The starting design is an antibody Fv that sits against a mostly helical patch of its target, a P-II family nitrogen regulator from Clostridia. All structures and binding effects here are computed, not measured, so they may be mistaken.

Target: MQVFVFVLNRTEYLEPLMQQFSDHGLKGATVLDSRGMARILVNADDMPMFSGLRALLEPERKSSKTIFCVMEDEQVRIARDIVNHVTGGLDHPDSGIMFAMPVTFVEGLVKRS

Starting design: VH: QVQLQESGPGLVKPSETLSLTCTVSGFSISGSHWHWVRQAPGKGLEWLGVITNSGSTKYNTPFTSRLTISVDTSKNQFSLKLSSVTAADTAVYYCARSAHSALDHWGQGTLVTVSS VL: EIVLTQSPDFQSVTPKEKVTITCRASQSVGILVHWYQQKPDQSPKLLIKHADVLLSGIPSRFSGSGSGTDFTLTINSLEAEDAATYYCQQTLITPSTFGQGTKLEIK

Predicted complex (target, then binder):
Amino acid sequence: MQVFVFVLNRTEYLEPLMQQFSDHGLKGATVLDSRGMARILVNADDMPMFSGLRALLEPERKSSKTIFCVMEDEQVRIARDIVNHVTGGLDHPDSGIMFAMPVTFVEGLVKRS
Amino acid sequence: QVQLQESGPGLVKPSETLSLTCTVSGFSISGSHWHWVRQAPGKGLEWLGVITNSGSTKYNTPFTSRLTISVDTSKNQFSLKLSSVTAADTAVYYCARSAHSALDHWGQGTLVTVSS
Amino acid sequence: EIVLTQSPDFQSVTPKEKVTITCRASQSVGILVHWYQQKPDQSPKLLIKHADVLLSGIPSRFSGSGSGTDFTLTINSLEAEDAATYYCQQTLITPSTFGQGTKLEIK
């Protein structure tokens, strides 16, 4: 078992991505609102009175979505392929990042017998 | 174990609707994704469509206007309706189950001939 | 639509020889390629899923490899019972598609 994590910067892909996960039997994904360091540092570098104006002028730097899902090792390979298909790939700046980590134990999963 | 069996008329007249049922045993139909695949005599395999465990359907492009796949959970069955058939729709029709996208269980197939 | 092109279309093979069948996708399909065996008058049978995962009960002489656009099914030592038509299928991109098939016969 692994946890698959994807930090999705272009949030217009969220609904298509969740639909594709469902279509391929990947269930139980959790979506969190998140912000990257670059968005936090933009606000710190701005004059305080104009911080809202900078956010308006650079909408691509808004919040991200962080998606995570516990899945079997084979399913991680499938999730990677789906992300690359839906997004067109993560090889461009501001595309996002995905990774997976081993899980030492899992409880609370509802399984079909 | 999972078993799938196609049933329906073997002969359908042109312009009418081809209707097949797949009976599933050994597994609840609501737990998997269910596909129809066909094979014209002497030809290769052609994917027709899928109904997911949530009831969502996807159809191969040439069939979007005339194909319907549906599920009857009370009978543990799913079905295919293909309207306005022609001789080009003569084929062996297979139902199949998928888990994680591969078609791991297949019915035996049923030949449907479209002829006057 | 993703086109899968298999090679060869047909091959006549001596028993115990190694057989290689290729499947090329018109664009990347990741690892979501599956291989099926179909004997005359029978339903297709899943041999390999996800490019390289051998199904339980399939003889170990069968193996698969590849990712992206190029995939291979290998039979290391052909048996007479392996005479069949073999299909690859991609399932990443809707609509799902099959290759045109590769027919193996025994010499």

Numbering is sequential along each chain. H: and L: mark the binder's heavy and light chains, and unprefixed residues belong to the target.

The light chain makes most of the contact. L:Leu32, L:Leu92 and L:Ile93 cover the helix face running from Ile78 to His85, while L:Lys49 pairs with Glu74 and L:Asp52 with Arg77. On the heavy side, H:Lys58 pairs with Asp23 and H:His100 rests on Gln75. Each mutant is built on the best design so far, which I'll call the working design.

The first mutant combines H:G31V, L:I31H and L:K49G. Beforehand, H:Gly31 grazes Arg112, L:Ile31 lies against Arg77 with a backbone hydrogen bond to Asp81, and L:Lys49 pairs with Glu74. Compared with the working design, its predicted binding is worse. No reliable pose emerges, though deleting the Glu74 salt bridge is a plausible cost.

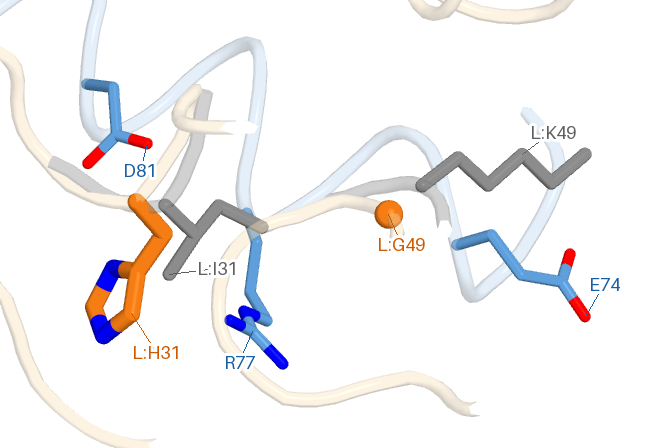
L:I31H and L:K49G near Glu74, Arg77 and Asp81, with old side chains gray, new ones orange and target residues blue. Here and below, any dashes link polar atoms that lie close in one sampled model; a bond that most other predictions lack is treated as absent in the text.

Next come H:N53Q, L:G30Y and L:L92Q. H:Asn53 brushes Lys27 and Arg112, L:Gly30 just reaches Asp81, and L:Leu92 covers Asp81, Ile82 and His85. I'd flag this one as probably far looser than the working design. Its placement is uncertain, but polar glutamine may be a poor substitute for leucine against Ile82.

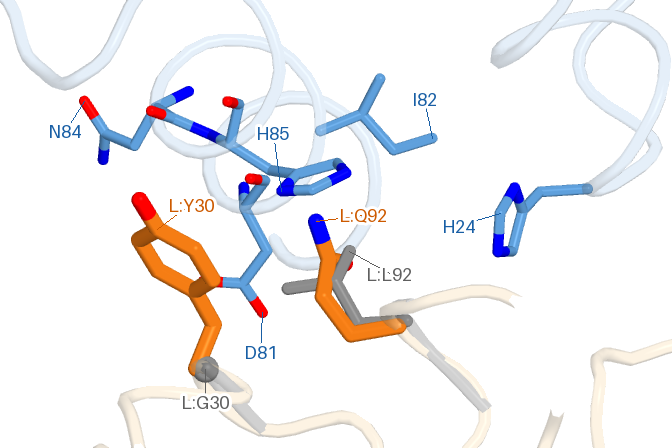
L:L92Q and L:G30Y overlaid on the earlier pose, near Asp81, Ile82 and His85.

H:S101T, L:G30V and L:K49H change residues that skim His24, skim Asp81 and pair with Glu74, respectively. Built into the working design, they are predicted to loosen binding greatly. There is no dependable structure to inspect. Histidine is shorter than lysine and mostly neutral, so it may not sustain the salt bridge.

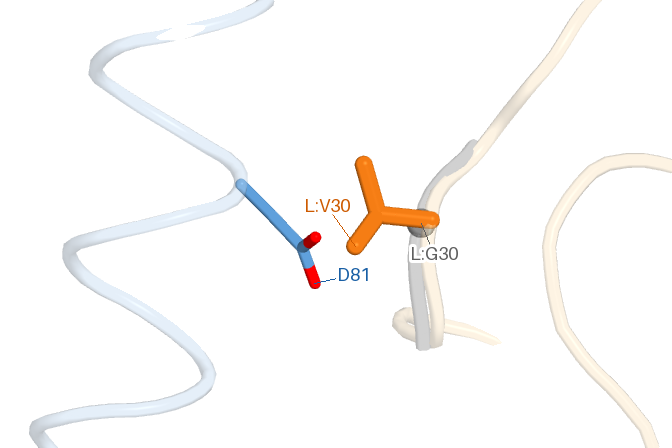
L:G30V beside Asp81, placed on the earlier pose.

L:I31T is a single swap of the CDR-L1 isoleucine that leans on Arg77 and bonds through its backbone to Asp81. Its computed binding is far better, and it becomes the working design. Threonine keeps the backbone bond and adds a side-chain hydrogen bond to Asp81. Elsewhere, H:Lys58 settles against Asp23, and H:His100 gains a hydrogen bond to Glu72 and contact with Glu74. A small hydroxyl side chain likely suits this charged spot better than a hydrocarbon, even without the Arg77 contact.

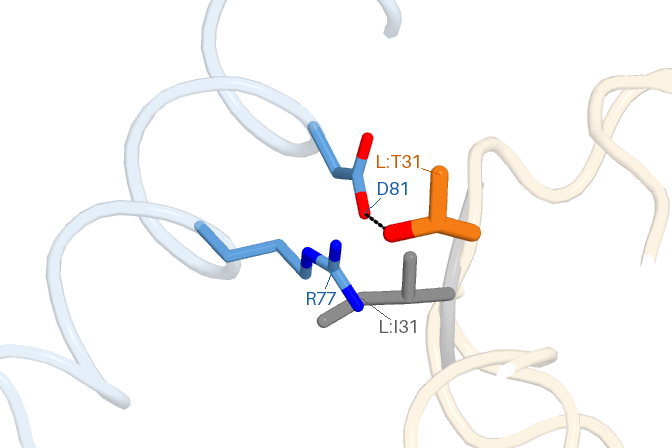
L:I31T with Arg77 and Asp81.

Over on the heavy chain, take H:H33Y, H:T52F and H:N53D. The old residues make only glancing contact: H:His33 with His24 and Gly25, H:Thr52 with Asp23, and H:Asn53 with Gly25 and Lys27. Mark this mutant as predicted to bind tighter, with all three swaps carried forward.

H:Tyr33 now lies over Asp23 and Gly25 and hydrogen-bonds to Lys27 and the Ser22 backbone. H:Phe52 rests on Asp23, and H:Asp53 forms a salt bridge with Lys27. H:Phe27 also reaches Ser113, H:His100 trades Glu72 and Glu74 for Gly25, and H:Lys58 loses its packing against Asp23. The larger rings probably fill spare room while the aspartate complements the lysine, but no swap can be credited separately.

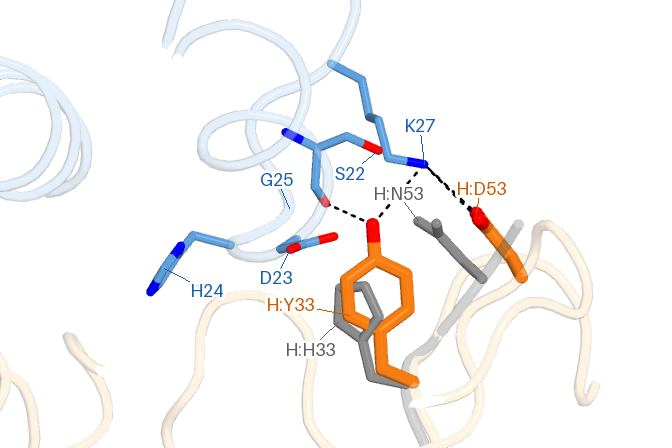
H:H33Y and H:N53D near Ser22, Asp23, Gly25 and Lys27, with the old binder laid onto the new pose.

H:Y33N, H:D53S and L:L92F replace that tyrosine, the Lys27 partner and the leucine over Asp81, Ile82 and His85. Introduced together, they are expected to weaken binding sharply. H:Asn33 makes no lasting contact, H:Ser53 hydrogen-bonds to Arg112 instead, and H:Phe52 leaves Asp23. L:Phe92 keeps the leucine's contacts and adds His24, while H:His100 returns to Glu72 and Glu74. Those gains apparently cannot offset the lost hold around Asp23 and Lys27.

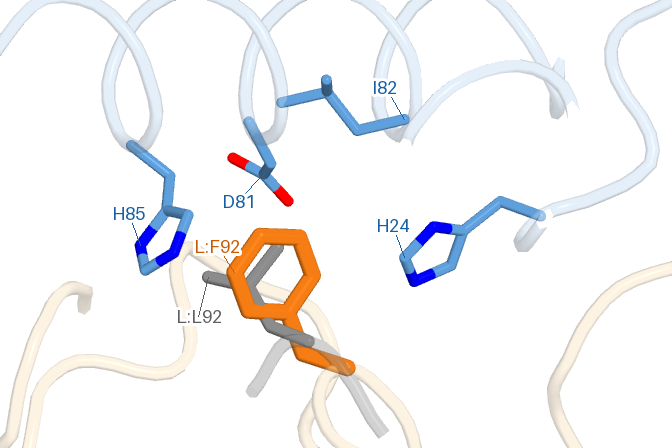
L:L92F with His24, Asp81, Ile82 and His85.

H:F52N, L:G30L and L:L92D alter the ring on Asp23, the glycine beside Asp81 and the same leucine. Set against the working design, the mutant is predicted to bind far worse. It finds no convincing pose. An aspartate next to Asp81 could bring charge repulsion as well as lost hydrophobic contact.

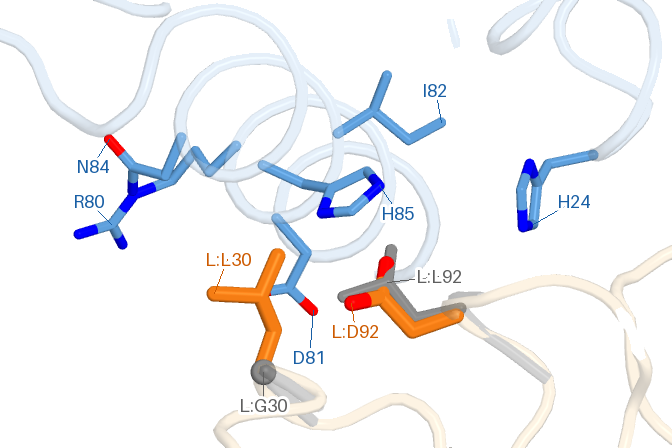
L:L92D and L:G30L on the earlier pose, near Asp81, Ile82 and His85.

Now consider H:S56R, H:H100K and L:T31N. H:Ser56 has no regular partner, H:His100 contacts Gly25 and hydrogen-bonds to Gln75, and L:Thr31 holds Asp81. This gets flagged as much looser in the prediction. The new contacts are unresolved, but I suspect the histidine and threonine swaps, which disturb established interactions.

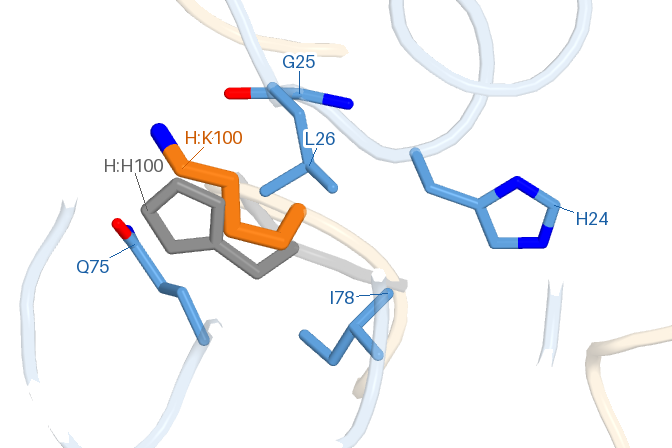
H:H100K superimposed on the earlier pose, among His24, Gly25, Gln75 and Ile78.

H:R97G, H:S101D and L:G30Q involve residues that lightly touch Ser113, His24 and Asp81, respectively. Added to the working design, they greatly reduce modelled binding. No clear pose results, and such faint original contacts don't explain the drop.

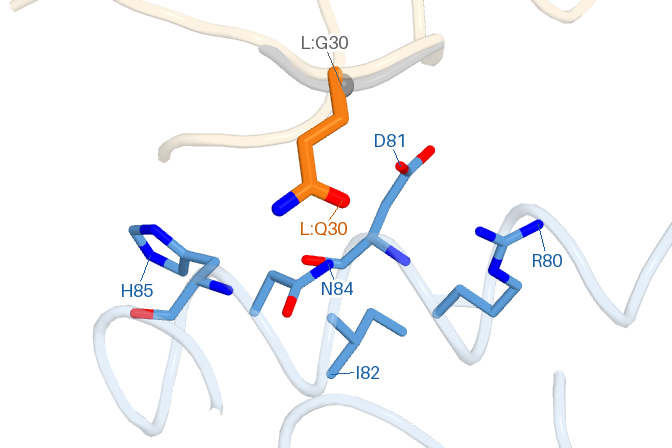
L:G30Q on the earlier pose, near Arg80, Asp81 and Asn84.

With H:H100N, L:G30H and L:I93K, the affected contacts are Gly25 and Gln75 for the histidine, Asp81 marginally for the glycine, and His85 for the isoleucine. Predicted binding is judged far worse. The geometry is uncertain, although asparagine may not fill the space that the H:His100 ring occupies.

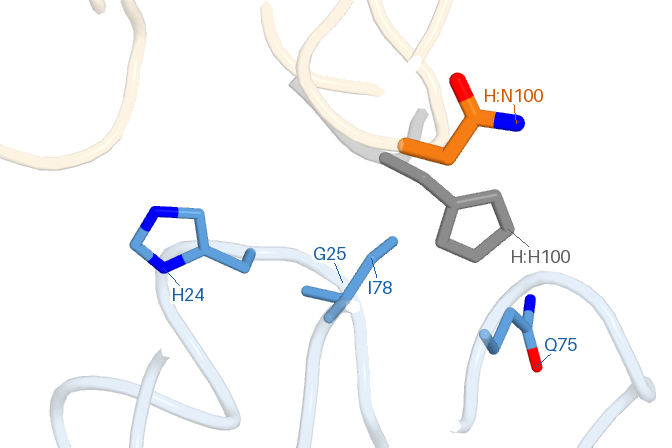
H:H100N overlaid on the earlier pose, with His24, Gly25, Gln75 and Ile78.

L:I93V alone trims a carbon from the side chain resting on His85. Call its predicted binding about the same as that of the working design, which stays unchanged. Valine only grazes His85, suggesting that close packing here contributes little.

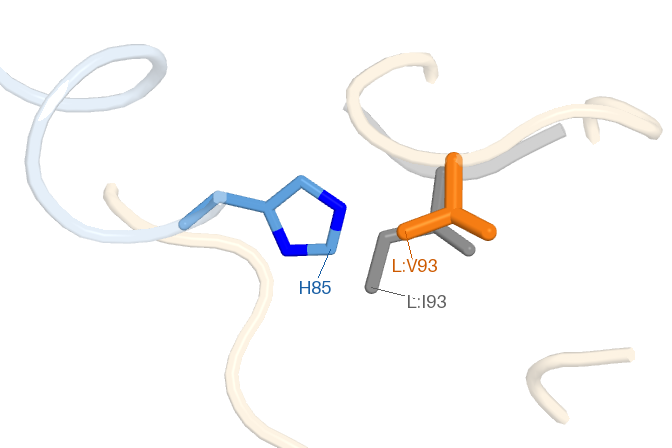
L:I93V next to His85.

H:F52R, L:L32I and L:L92H change the hydrophobic residues lying on Asp23, on Ile78, and across Asp81, Ile82 and His85. Engineered in together, they are predicted to loosen binding severely. Without a trustworthy pose, disrupted packing at any of these sites is a possible cause.

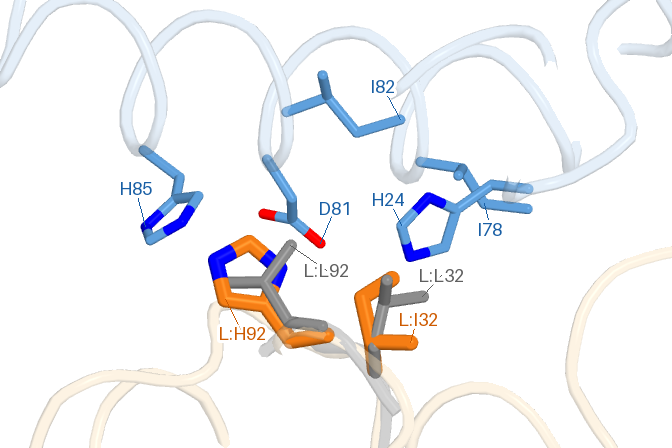
L:L92H and L:L32I on the earlier pose, near Ile78, Asp81, Ile82 and His85.

L:L32E changes only the leucine on Ile78. Against the working design, its computed binding comes out far worse. The pose is unsettled, but this swap alone is responsible. A carboxylate is probably costly to bury against Ile78, especially with Asp81 nearby.

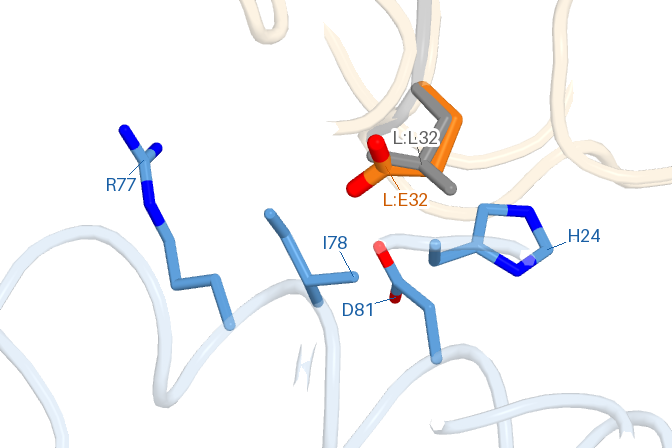
L:L32E placed on the earlier pose, among His24, Arg77, Ile78 and Asp81.

H:R97K, H:H100G and L:L92T replace the arginine skimming Ser113, the histidine on Gly25 and Gln75, and the leucine spanning Asp81 to His85. I'd flag this as expected to bind far more loosely. No firm placement is found. Removing the ring and shortening the leucine could leave gaps under both CDR3 loops.

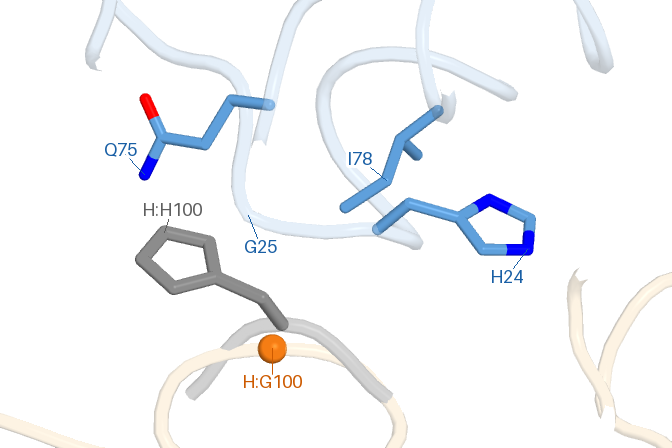
H:H100G on the earlier pose, with His24, Gly25, Gln75 and Ile78.

L:G30N, L:T31N and L:I93L alter the glycine near Asp81, the threonine bonded to it, and the isoleucine on His85. Put into the working design, they cut predicted affinity steeply. The contacts can't be read reliably, though asparagine may not reproduce threonine's hydrogen-bond geometry.

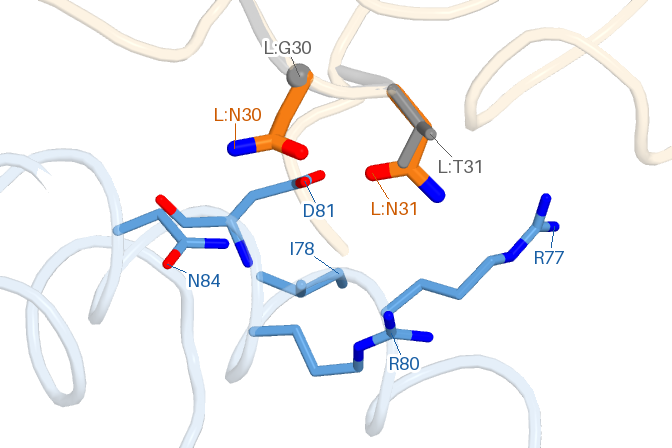
L:T31N and L:G30N superimposed on the earlier pose, near Arg77, Arg80 and Asp81.

L:G30R isolates the glycine that only brushes Asp81. Its modelled binding is judged far worse, with no well-defined pose. The position may lack room for a side chain, or the loop may need a backbone shape that favors glycine. Either would fit every earlier mutant that changes L:Gly30, and means their other swaps may be less harmful than they look.

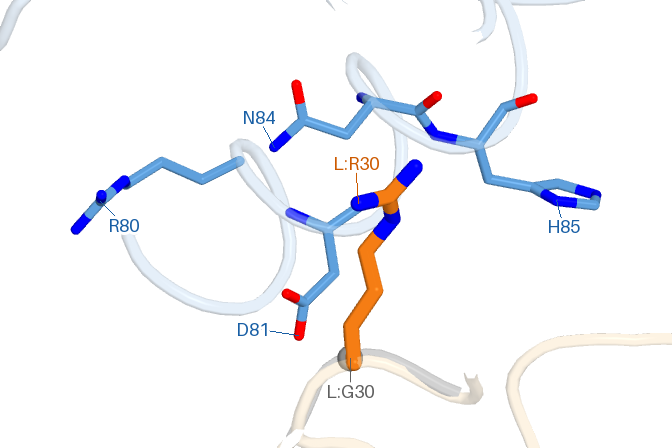
L:G30R on the earlier pose, near Arg80, Asp81, Asn84 and His85.

H:S30I, L:V53F and L:I93L start from slight contacts with Arg112 and Arg77, respectively, and a firmer one with His85. Mark this combination as far looser by prediction. H:Ile30 still skims Arg112, L:Phe53 has no consistent partner, L:Leu93 stays on His85, and H:His100 slips off Gly25. These modest changes don't account for so large a loss.

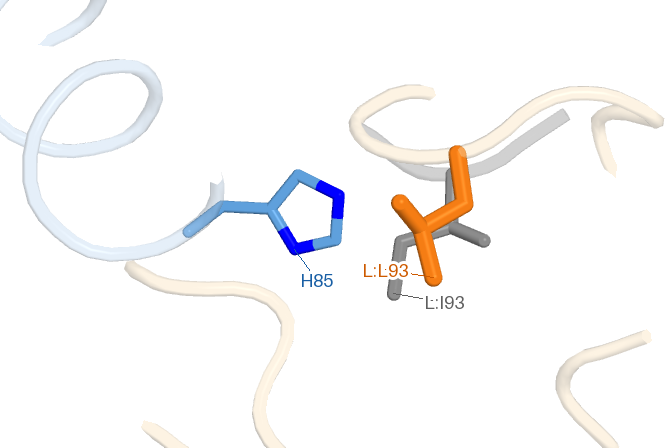
L:I93L beside His85.

H:S56R, H:S101M and L:I93V replace a serine with no stable contact, a serine grazing His24 and the isoleucine on His85. Engineered into the working design, they are predicted to tighten binding, and all are kept. H:Arg56 forms a salt bridge with Asp23, H:Met101 lies against His24, and L:Val93 eases off His85. H:His100 also gains contact with Ile78, and L:Leu32 with Asp81.

Since L:I93V alone is neutral, the benefit likely comes from the added charge pair, methionine's longer reach, or both. H:S56R also appears in an earlier losing mutant, a reminder that a combination's result says little about each member.

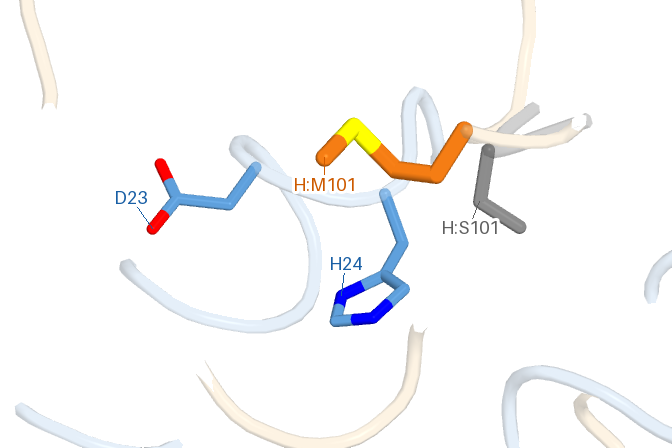
H:S101M with Asp23 and His24.

The best design overall carries H:H33Y, H:T52F, H:N53D, H:S56R, H:S101M, L:I31T and L:I93V. It is predicted to bind far better than the start, with a confidently modelled interface.

Final design: VH: QVQLQESGPGLVKPSETLSLTCTVSGFSISGSYWHWVRQAPGKGLEWLGVIFDSGRTKYNTPFTSRLTISVDTSKNQFSLKLSSVTAADTAVYYCARSAHMALDHWGQGTLVTVSS VL: EIVLTQSPDFQSVTPKEKVTITCRASQSVGTLVHWYQQKPDQSPKLLIKHADVLLSGIPSRFSGSGSGTDFTLTINSLEAEDAATYYCQQTLVTPSTFGQGTKLEIK

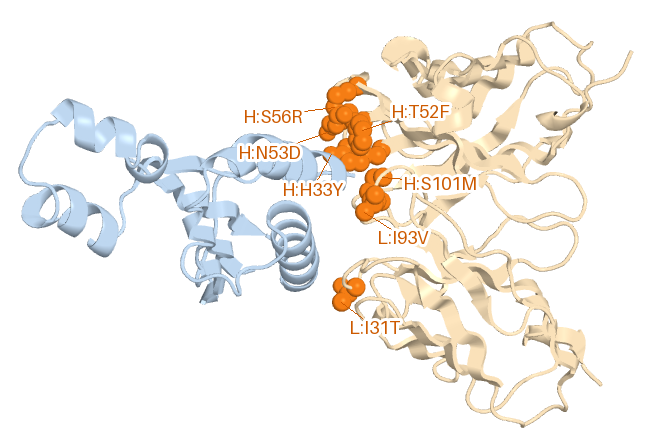
The whole final complex, with the target pale blue, the binder pale orange and side chains that differ from the start as orange spheres.

For this target, the predictions favor holding two neighboring surfaces. Along the helix from Glu74 to His85, they favor a small hydrogen-bonding residue, L:Thr31, at Asp81, which is the only gain traced to a single swap. Around it belong hydrophobic L:Leu32 and L:Leu92, with L:Lys49 and L:Asp52 matching the charges of Glu74 and Arg77.

From Ser22 to Lys27, they favor aromatic H:Tyr33 and H:Phe52, acidic H:Asp53 facing Lys27, basic H:Arg56 and H:Lys58 facing Asp23, and the long nonpolar H:Met101 on His24. The H:His100 ring spans both surfaces. The evidence for these comes from modelled contacts and grouped swaps.

The clearest things to avoid are replacing L:Gly30 and putting an acid in place of L:Leu32. Every mutant changing L:Leu92 or H:His100 also has much weaker predicted binding, though always alongside other swaps. Light-chain position 93 accepts either isoleucine or valine.